# A minibinder interface with Ignatzschineria arsenate reductase

Target, arsenate reductase from Ignatzschineria: MIVYGIKNCDTMKKAFTWLDNHKIDYQFQDYRNPPLPAETLLELIDKIGLDQLVNKRSTSWRALSESEKKSVMERSEAVAILQAHPTLIKRPVVVTADQAFVGFSDALYSETFLK

Starting minibinder, 94 residues: SEKEEILDIISMKAAKQNAEEKGLMSTYKKHADEIEDFMDSLYEAVLDDPNAKTPDDVLEVFLEVLEDKEGKLSDDLVNFLRAFYEFLRRIFNQ

In silico complex, binder last:
């Protein structure tokens, strides 16, 4: 299981603490340096959708031009913008063998990882 | 909307200007990720609050978010965010 994001962010710390407390193994990968490869981003877009993947409430979103805001919501143009501005991507991004999803809540993680 | 215009002013550019004015650039560089994360939390709180309409309303939400998080943040980051609050308060009172 891979967890993508930015290590020092509050939501990431909450997710790591929850996973550690429940003894669930994961690999963390920072999605800024290097930016995620195009193939990986296309897979996330196809599994999650741009509407869920892109944080339109972020500082990075507000810094985009109107043209970039339109382009990042189009599969054919999104990859370049997400690679240039990785903090547009919601965090955490979790990829398992059968799922991909974004965000953290106790309810989401309990439903996903605890049967 | 007025709320959206207020949030556009509360930016990483503004946080950097505060750092330059107050001599806090080392703190800004050290905590840039956490400052951006705080700002994103503030934006969500303001956008989710139908009563946050004016600059004073948004600044009150700023203090509420800071109070909620300050126990988890380092002292120098908390000091930076309090300085940033005062910087924004001055800008909005012009």
């Amino acid at each position: 299981m891979i967890v993508y994001g930015i290590k020092n962010c509050d939501t990431m710390k909450k997710a790591f603490t929850w996973l550690d407390n429940h003894k669930i193994d994961y690999q963390f990968q920072d999605y800024r340096n290097p930016p995620l490869p195009a193939e990986t981003l296309l897979e996330l877009i196809d599994k999650i959708g741009l509407d869920q993947l892109v944080n339109k409430r972020s500082t990075s979103w507000r810094a985009l031009s109107e043209s970039e805001k339109k382009s990042v919501m189009e599969r054919s143009e999104a990859v370049a913008i997400l690679q240039a501005h990785p903090t547009l991507i919601k965090r955490p991004v979790v990829v398992t063998a059968d799922q991909a999803f974004v965000g953290f809540s106790d309810a989401l993680y309990s439903e996903t990882f605890l049967k | 909307s007025e709320k959206e215009e207020i949030l556009d002013i509360i930016s990483m550019k503004a946080a950097k200007q505060n750092a330059e004015e107050k001599g806090l650039m080392s703190t800004y560089k050290k905590h840039a990720d956490e400052i951006e994360d705080f700002m994103d939390s503030l934006y969500e709180a303001v956008l989710d609050d139908p009563n946050a309409k004016t600059p004073d309303d948004v600044l009150e939400v700023f203090l509420e978010v800071l109070e909620d998080k300050e126990g988890k943040l380092s002292d120098d980051l908390v000091n930076f965010l309090r300085a940033f609050y005062e910087f924004l308060r001055r800008i909005f009172n012009q």

The site on the target was rich in basic residues. Its loops supplied Ile6, Asn8, Cys9, Arg32, Arg57, Ser58 and Arg91, and its helices supplied Asp10, Lys13, Lys14, Thr59, Arg62 and Thr87. The binder met it mainly through helix 3, flanked by helices 1 and 4.

All structures and binding changes described here were predicted by computation, not observed in experiments. Each variant carried one or more swaps in the binder and was compared with the incumbent, the best design up to that point.

## Helix 3 and its neighbors

The first variant combined glutamine in place of Tyr43, aspartate in place of Glu44 and asparagine in place of Lys69, and computed binding went down sharply. On helix 3, Tyr43 had rested against target Ser58, Thr59 and Arg62, and Glu44 against target Arg57. On helix 4, Lys69 had paired with target Asp10. The variant could not be placed reliably, and no single swap could be blamed.

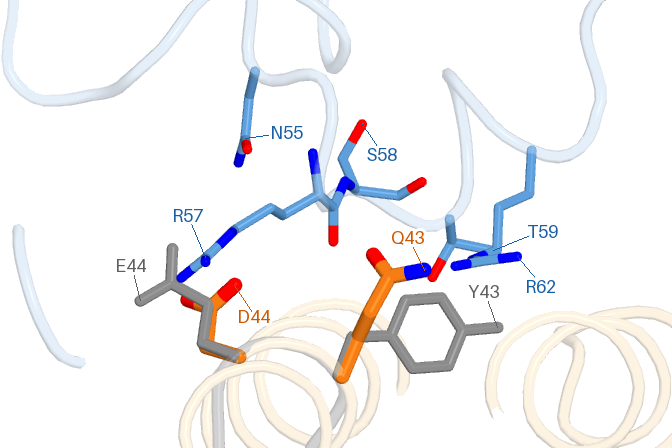
Gln43 and Asp44 in place of Tyr43 and Glu44, overlaid on the earlier pose near target Arg57, Ser58, Thr59 and Arg62, with old side chains gray, new ones orange and target residues blue. Only one of the repeated predictions is pictured each time, with dashes for its possible hydrogen bonds; only those that persist from model to model count as bonds in the text.

Serine in place of Leu7, on helix 1, was predicted to be harmful. The leucine had lain against target Arg62, and the variant's pose was uncertain. A small polar side chain probably could not cover the arginine's aliphatic stem.

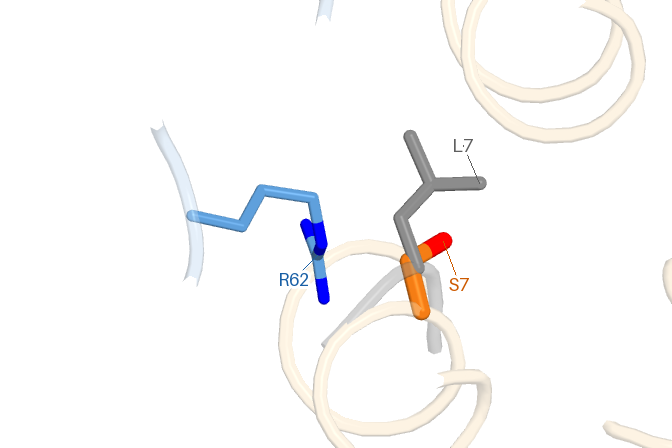
Serine in place of Leu7, near target Arg62.

Glutamate in place of Asp37, on helix 3, was computed to be strongly unfavorable. The aspartate had touched target Cys9, hydrogen-bonded to the backbone of target Asp10 and formed a salt bridge with target Arg91. No dependable pose emerged even though the charge was preserved, suggesting that the carboxylate's reach mattered.

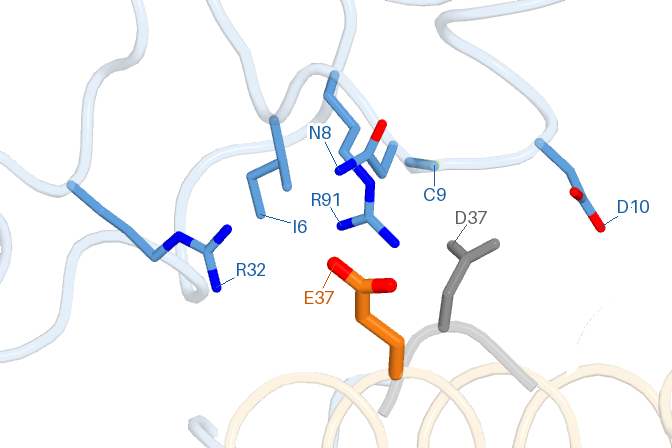
Glutamate in place of Asp37, near target Cys9, Asp10 and Arg91.

With methionine in place of Glu36, computed binding went up, and this variant became the incumbent. The helix 3 glutamate had hydrogen-bonded to target Ser60 and Thr87. Methionine gave up those bonds but stayed against Thr87, while binder Tyr43 gained contact with target Arg57. A flexible nonpolar chain may have filled the space without the cost of burying a charge.

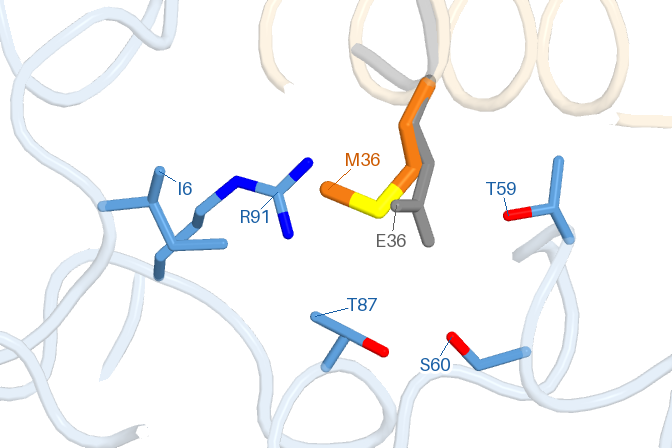
Methionine in place of Glu36, near target Ser60 and Thr87.

Serine in place of Asp33, earlier on helix 3, had a strongly negative predicted effect. The aspartate had contacted target Ile6 and paired with target Arg32. Losing that salt bridge plausibly explained why the variant had no well-defined binding mode.

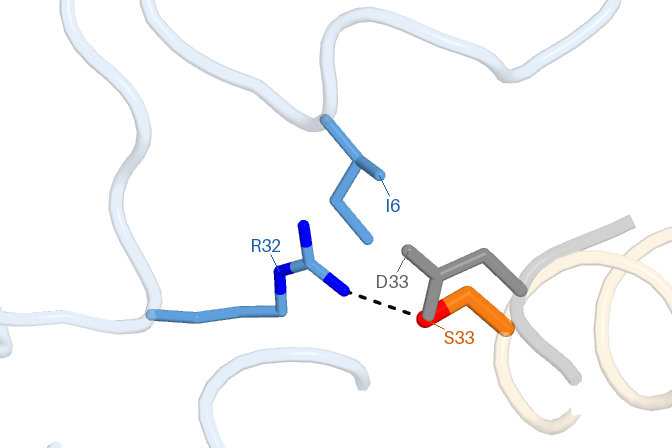
Serine in place of Asp33, near target Ile6 and Arg32.

Tyrosine in place of Asp37 was predicted to be very harmful. As with glutamate, the complex could not be modelled reliably. A bulky neutral ring was unlikely to reproduce the bonds to target Asp10 and Arg91, so this position appeared to need both short length and negative charge.

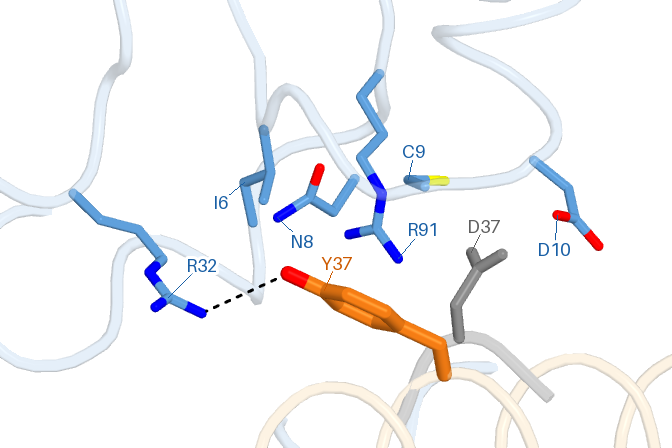
Tyrosine in place of Asp37, near target Cys9, Asp10 and Arg91.

With serine in place of Asp40, computed binding went down steeply. One turn beyond Asp37, this aspartate had touched target Ser58, hydrogen-bonded to the backbone and side chain of target Thr59, and paired with target Arg91. The variant's placement was uncertain, probably because a neutral hydroxyl could not sustain that network.

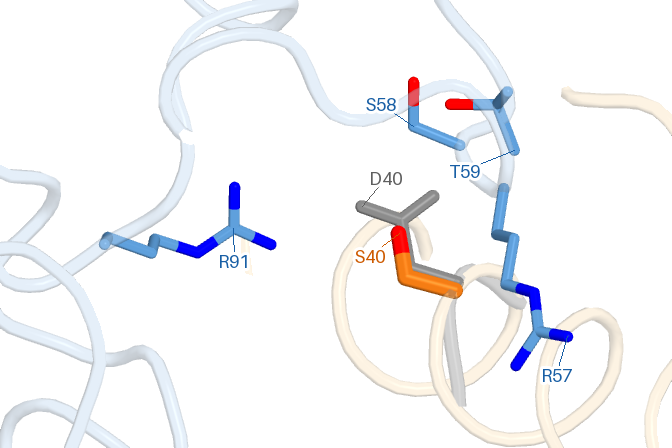
Serine in place of Asp40, overlaid on the earlier pose near target Ser58, Thr59 and Arg91.

## The flanks and the surroundings of target Thr59

Arginine in place of Lys72, on helix 4, was computed to be favorable and was carried forward. In the incumbent, the lysine formed a salt bridge with target Asp10 close to the like charge of target Lys14, and arginine did the same. Its broader guanidinium group may have engaged the carboxylate better, though the contacts showed no difference.

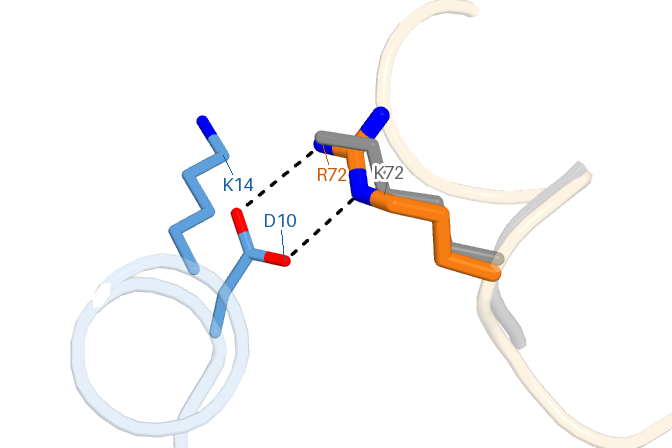
Arginine in place of Lys72, near target Asp10 and Lys14.

Aspartate in place of Glu4, on helix 1, had a positive predicted effect and was also kept. It preserved the salt bridge and backbone hydrogen bond with target Arg62 and added packing against that residue, while binder Met39 came into contact with target Thr59. The shorter acid may have allowed a closer fit.

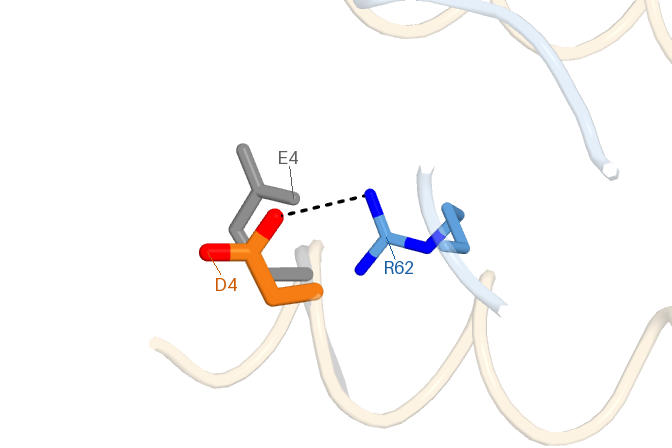
Aspartate in place of Glu4, near target Arg62.

Phenylalanine in place of Asp48, late in helix 3, was computed to be highly unfavorable. The ring lay against target Arg57 where the aspartate had formed a salt bridge, and binder Glu44 lost its contact with the same arginine. Packing was apparently a poor substitute for charge pairing.

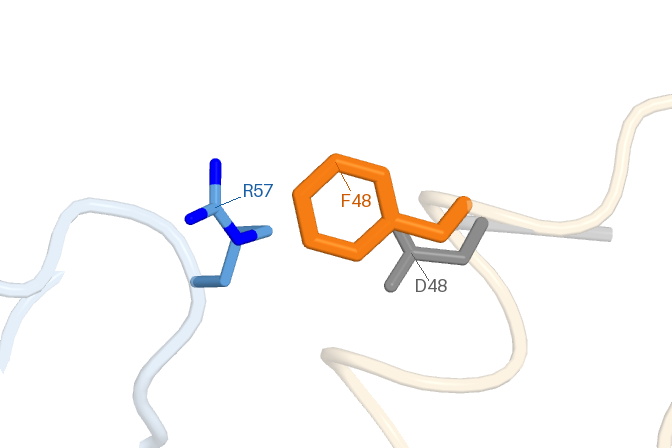
Phenylalanine in place of Asp48, near target Arg57.

Leucine in place of Lys3, glutamate in place of Lys29 and isoleucine in place of Met39 were together predicted to be helpful, and all three entered the incumbent. Positions 3 (helix 1) and 29 (helix 3) had no persistent target contact before or after, and Ile39 only grazed target Thr59, where methionine had packed. A more negative binder may have suited the basic site, but the contacts did not explain the gain, and no swap was tested alone.

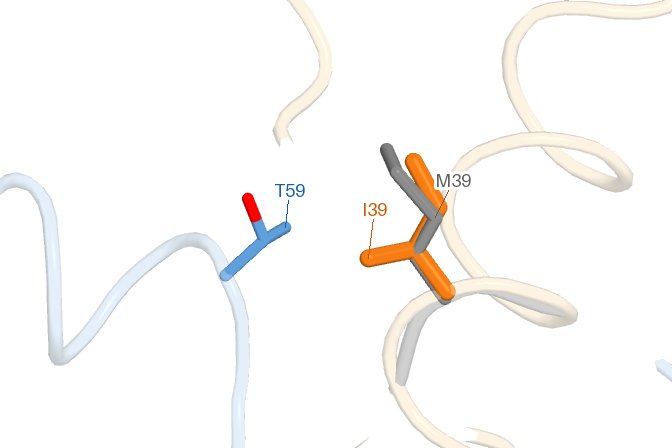
Isoleucine in place of Met39, near target Thr59.

With arginine in place of Ser11, in the loop after helix 1, computed binding went down. Neither residue engaged the target consistently, but binder Arg72 lost a backbone hydrogen bond that it had by then formed with target Lys13. Added positive charge near a basic surface was one possible cause.

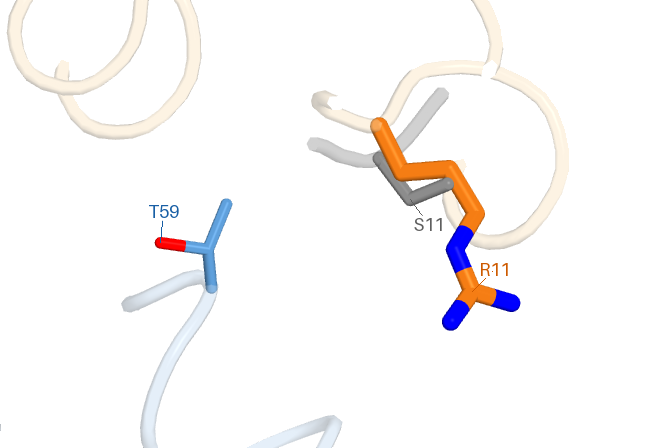
Arginine in place of Ser11, near target Thr59.

## Around target Lys13 and Arg57

Phenylalanine in place of Glu34, alanine in place of Met36 and glutamate in place of Leu47 had a strongly negative predicted effect in combination. Along helix 3, Glu34 had touched target Asn8 and paired with target Lys13, Met36 had met target Thr87, and Leu47 had lain against target Arg57. No trustworthy pose remained, and the three contributions could not be separated.

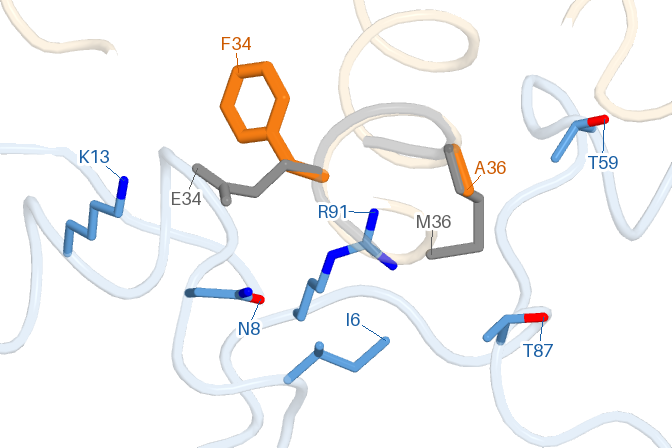
Phe34 and Ala36 in place of Glu34 and Met36, overlaid on the earlier pose near target Asn8, Lys13 and Thr87.

Tyrosine in place of Arg72 was predicted to be harmful. The salt bridge to target Asp10 and the backbone hydrogen bond to target Lys13 gave way to a glancing contact with that lysine. This suggested that a positive charge was useful here despite the nearby target Lys14.

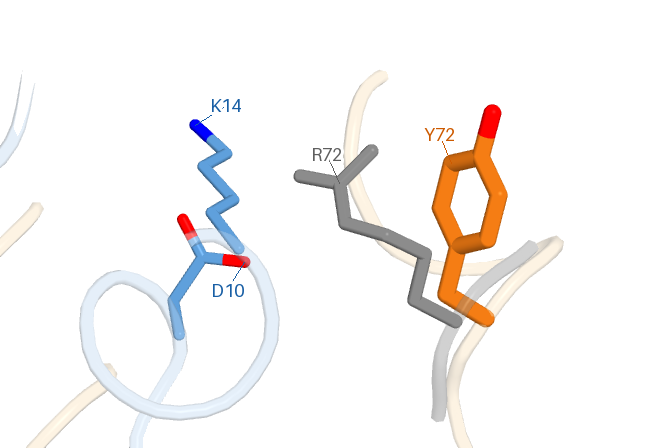
Tyrosine in place of Arg72, near target Asp10 and Lys14.

Glutamine in place of Glu34 left computed binding about level and was not adopted. The amide kept the contact with target Asn8 but lost the salt bridge to target Lys13, which therefore seemed to contribute little.

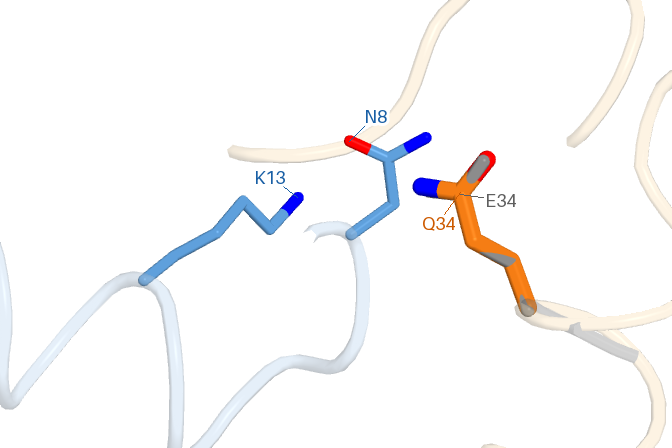
Glutamine in place of Glu34, near target Asn8 and Lys13.

Tyrosine in place of Asp48 was computed to be unfavorable. It exchanged the salt bridge with target Arg57 for packing and a hydrogen bond. That bond may explain why the penalty was milder than with phenylalanine, although neither ring matched the acid.

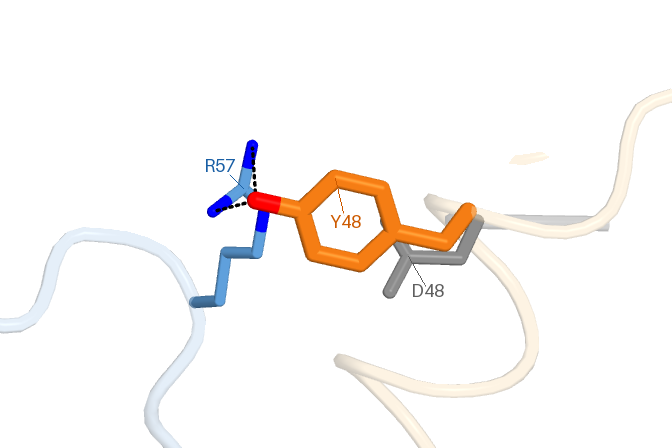
Tyrosine in place of Asp48, near target Arg57.

Isoleucine in place of the binder's own Lys13, on helix 2, was predicted to be harmless but no better, so the incumbent stood. Neither side chain made lasting contact with the target.

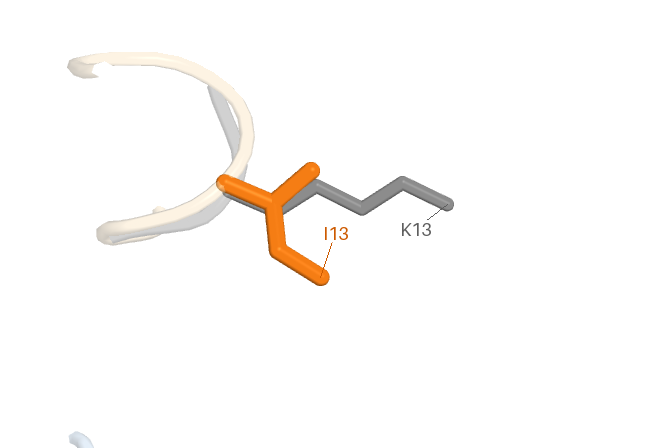
Isoleucine in place of binder Lys13, with no target residue close enough to draw.

Phenylalanine in place of Leu47 had a roughly neutral predicted effect and was not kept. Both residues packed against target Arg57. Binder Glu44 gained a salt bridge to that arginine while binder Leu7 lost contact with target Arg62, changes that may have offset each other.

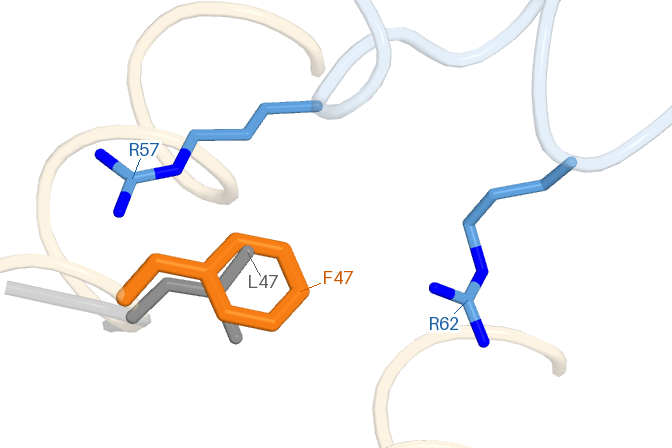
Phenylalanine in place of Leu47, near target Arg57 and Arg62.

## The interface as a whole

The best design carried Leu3, Asp4, Glu29, Met36, Ile39 and Arg72. Its computed binding was far better than that of the start, and its interface was modelled with confidence.

Final sequence: SELDEILDIISMKAAKQNAEEKGLMSTYEKHADEIMDFIDSLYEAVLDDPNAKTPDDVLEVFLEVLEDKEGRLSDDLVNFLRAFYEFLRRIFNQ

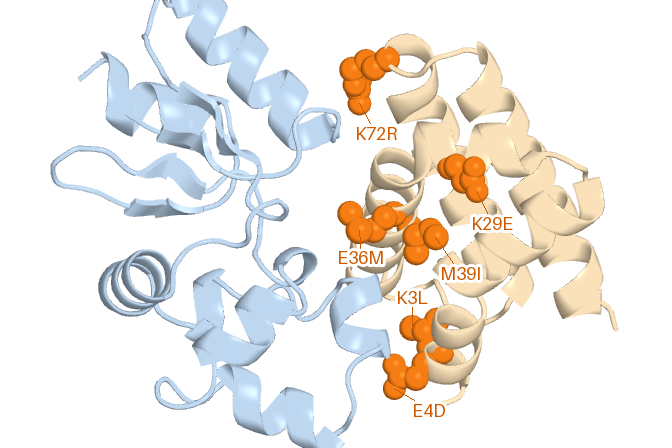
The final complex, with the target pale blue, the binder pale orange and side chains that differ from the start as orange spheres.

The predictions favored an acidic helix 3 matched to the target's arginines: Asp33 for target Arg32, Asp37 and Asp40 for target Arg91 and nearby backbone groups, and Asp48 for target Arg57. They preferred methionine to glutamate at position 36, against target Thr87. Binder Tyr43 and Leu47 supplied further packing on target Arg57, with phenylalanine tolerated at 47. On the flanks, the favored arrangement set Asp4, Leu7 and the untested Asp8 around target Arg62, and Lys69 and Arg72 beside target Asp10.

The predictions argued against lengthening or enlarging binder Asp37, placing serine at 7, 33 or 40, trading the charges at 48 or 72 for aromatic rings, and adding arginine at 11. The charge at binder position 34 appeared dispensable.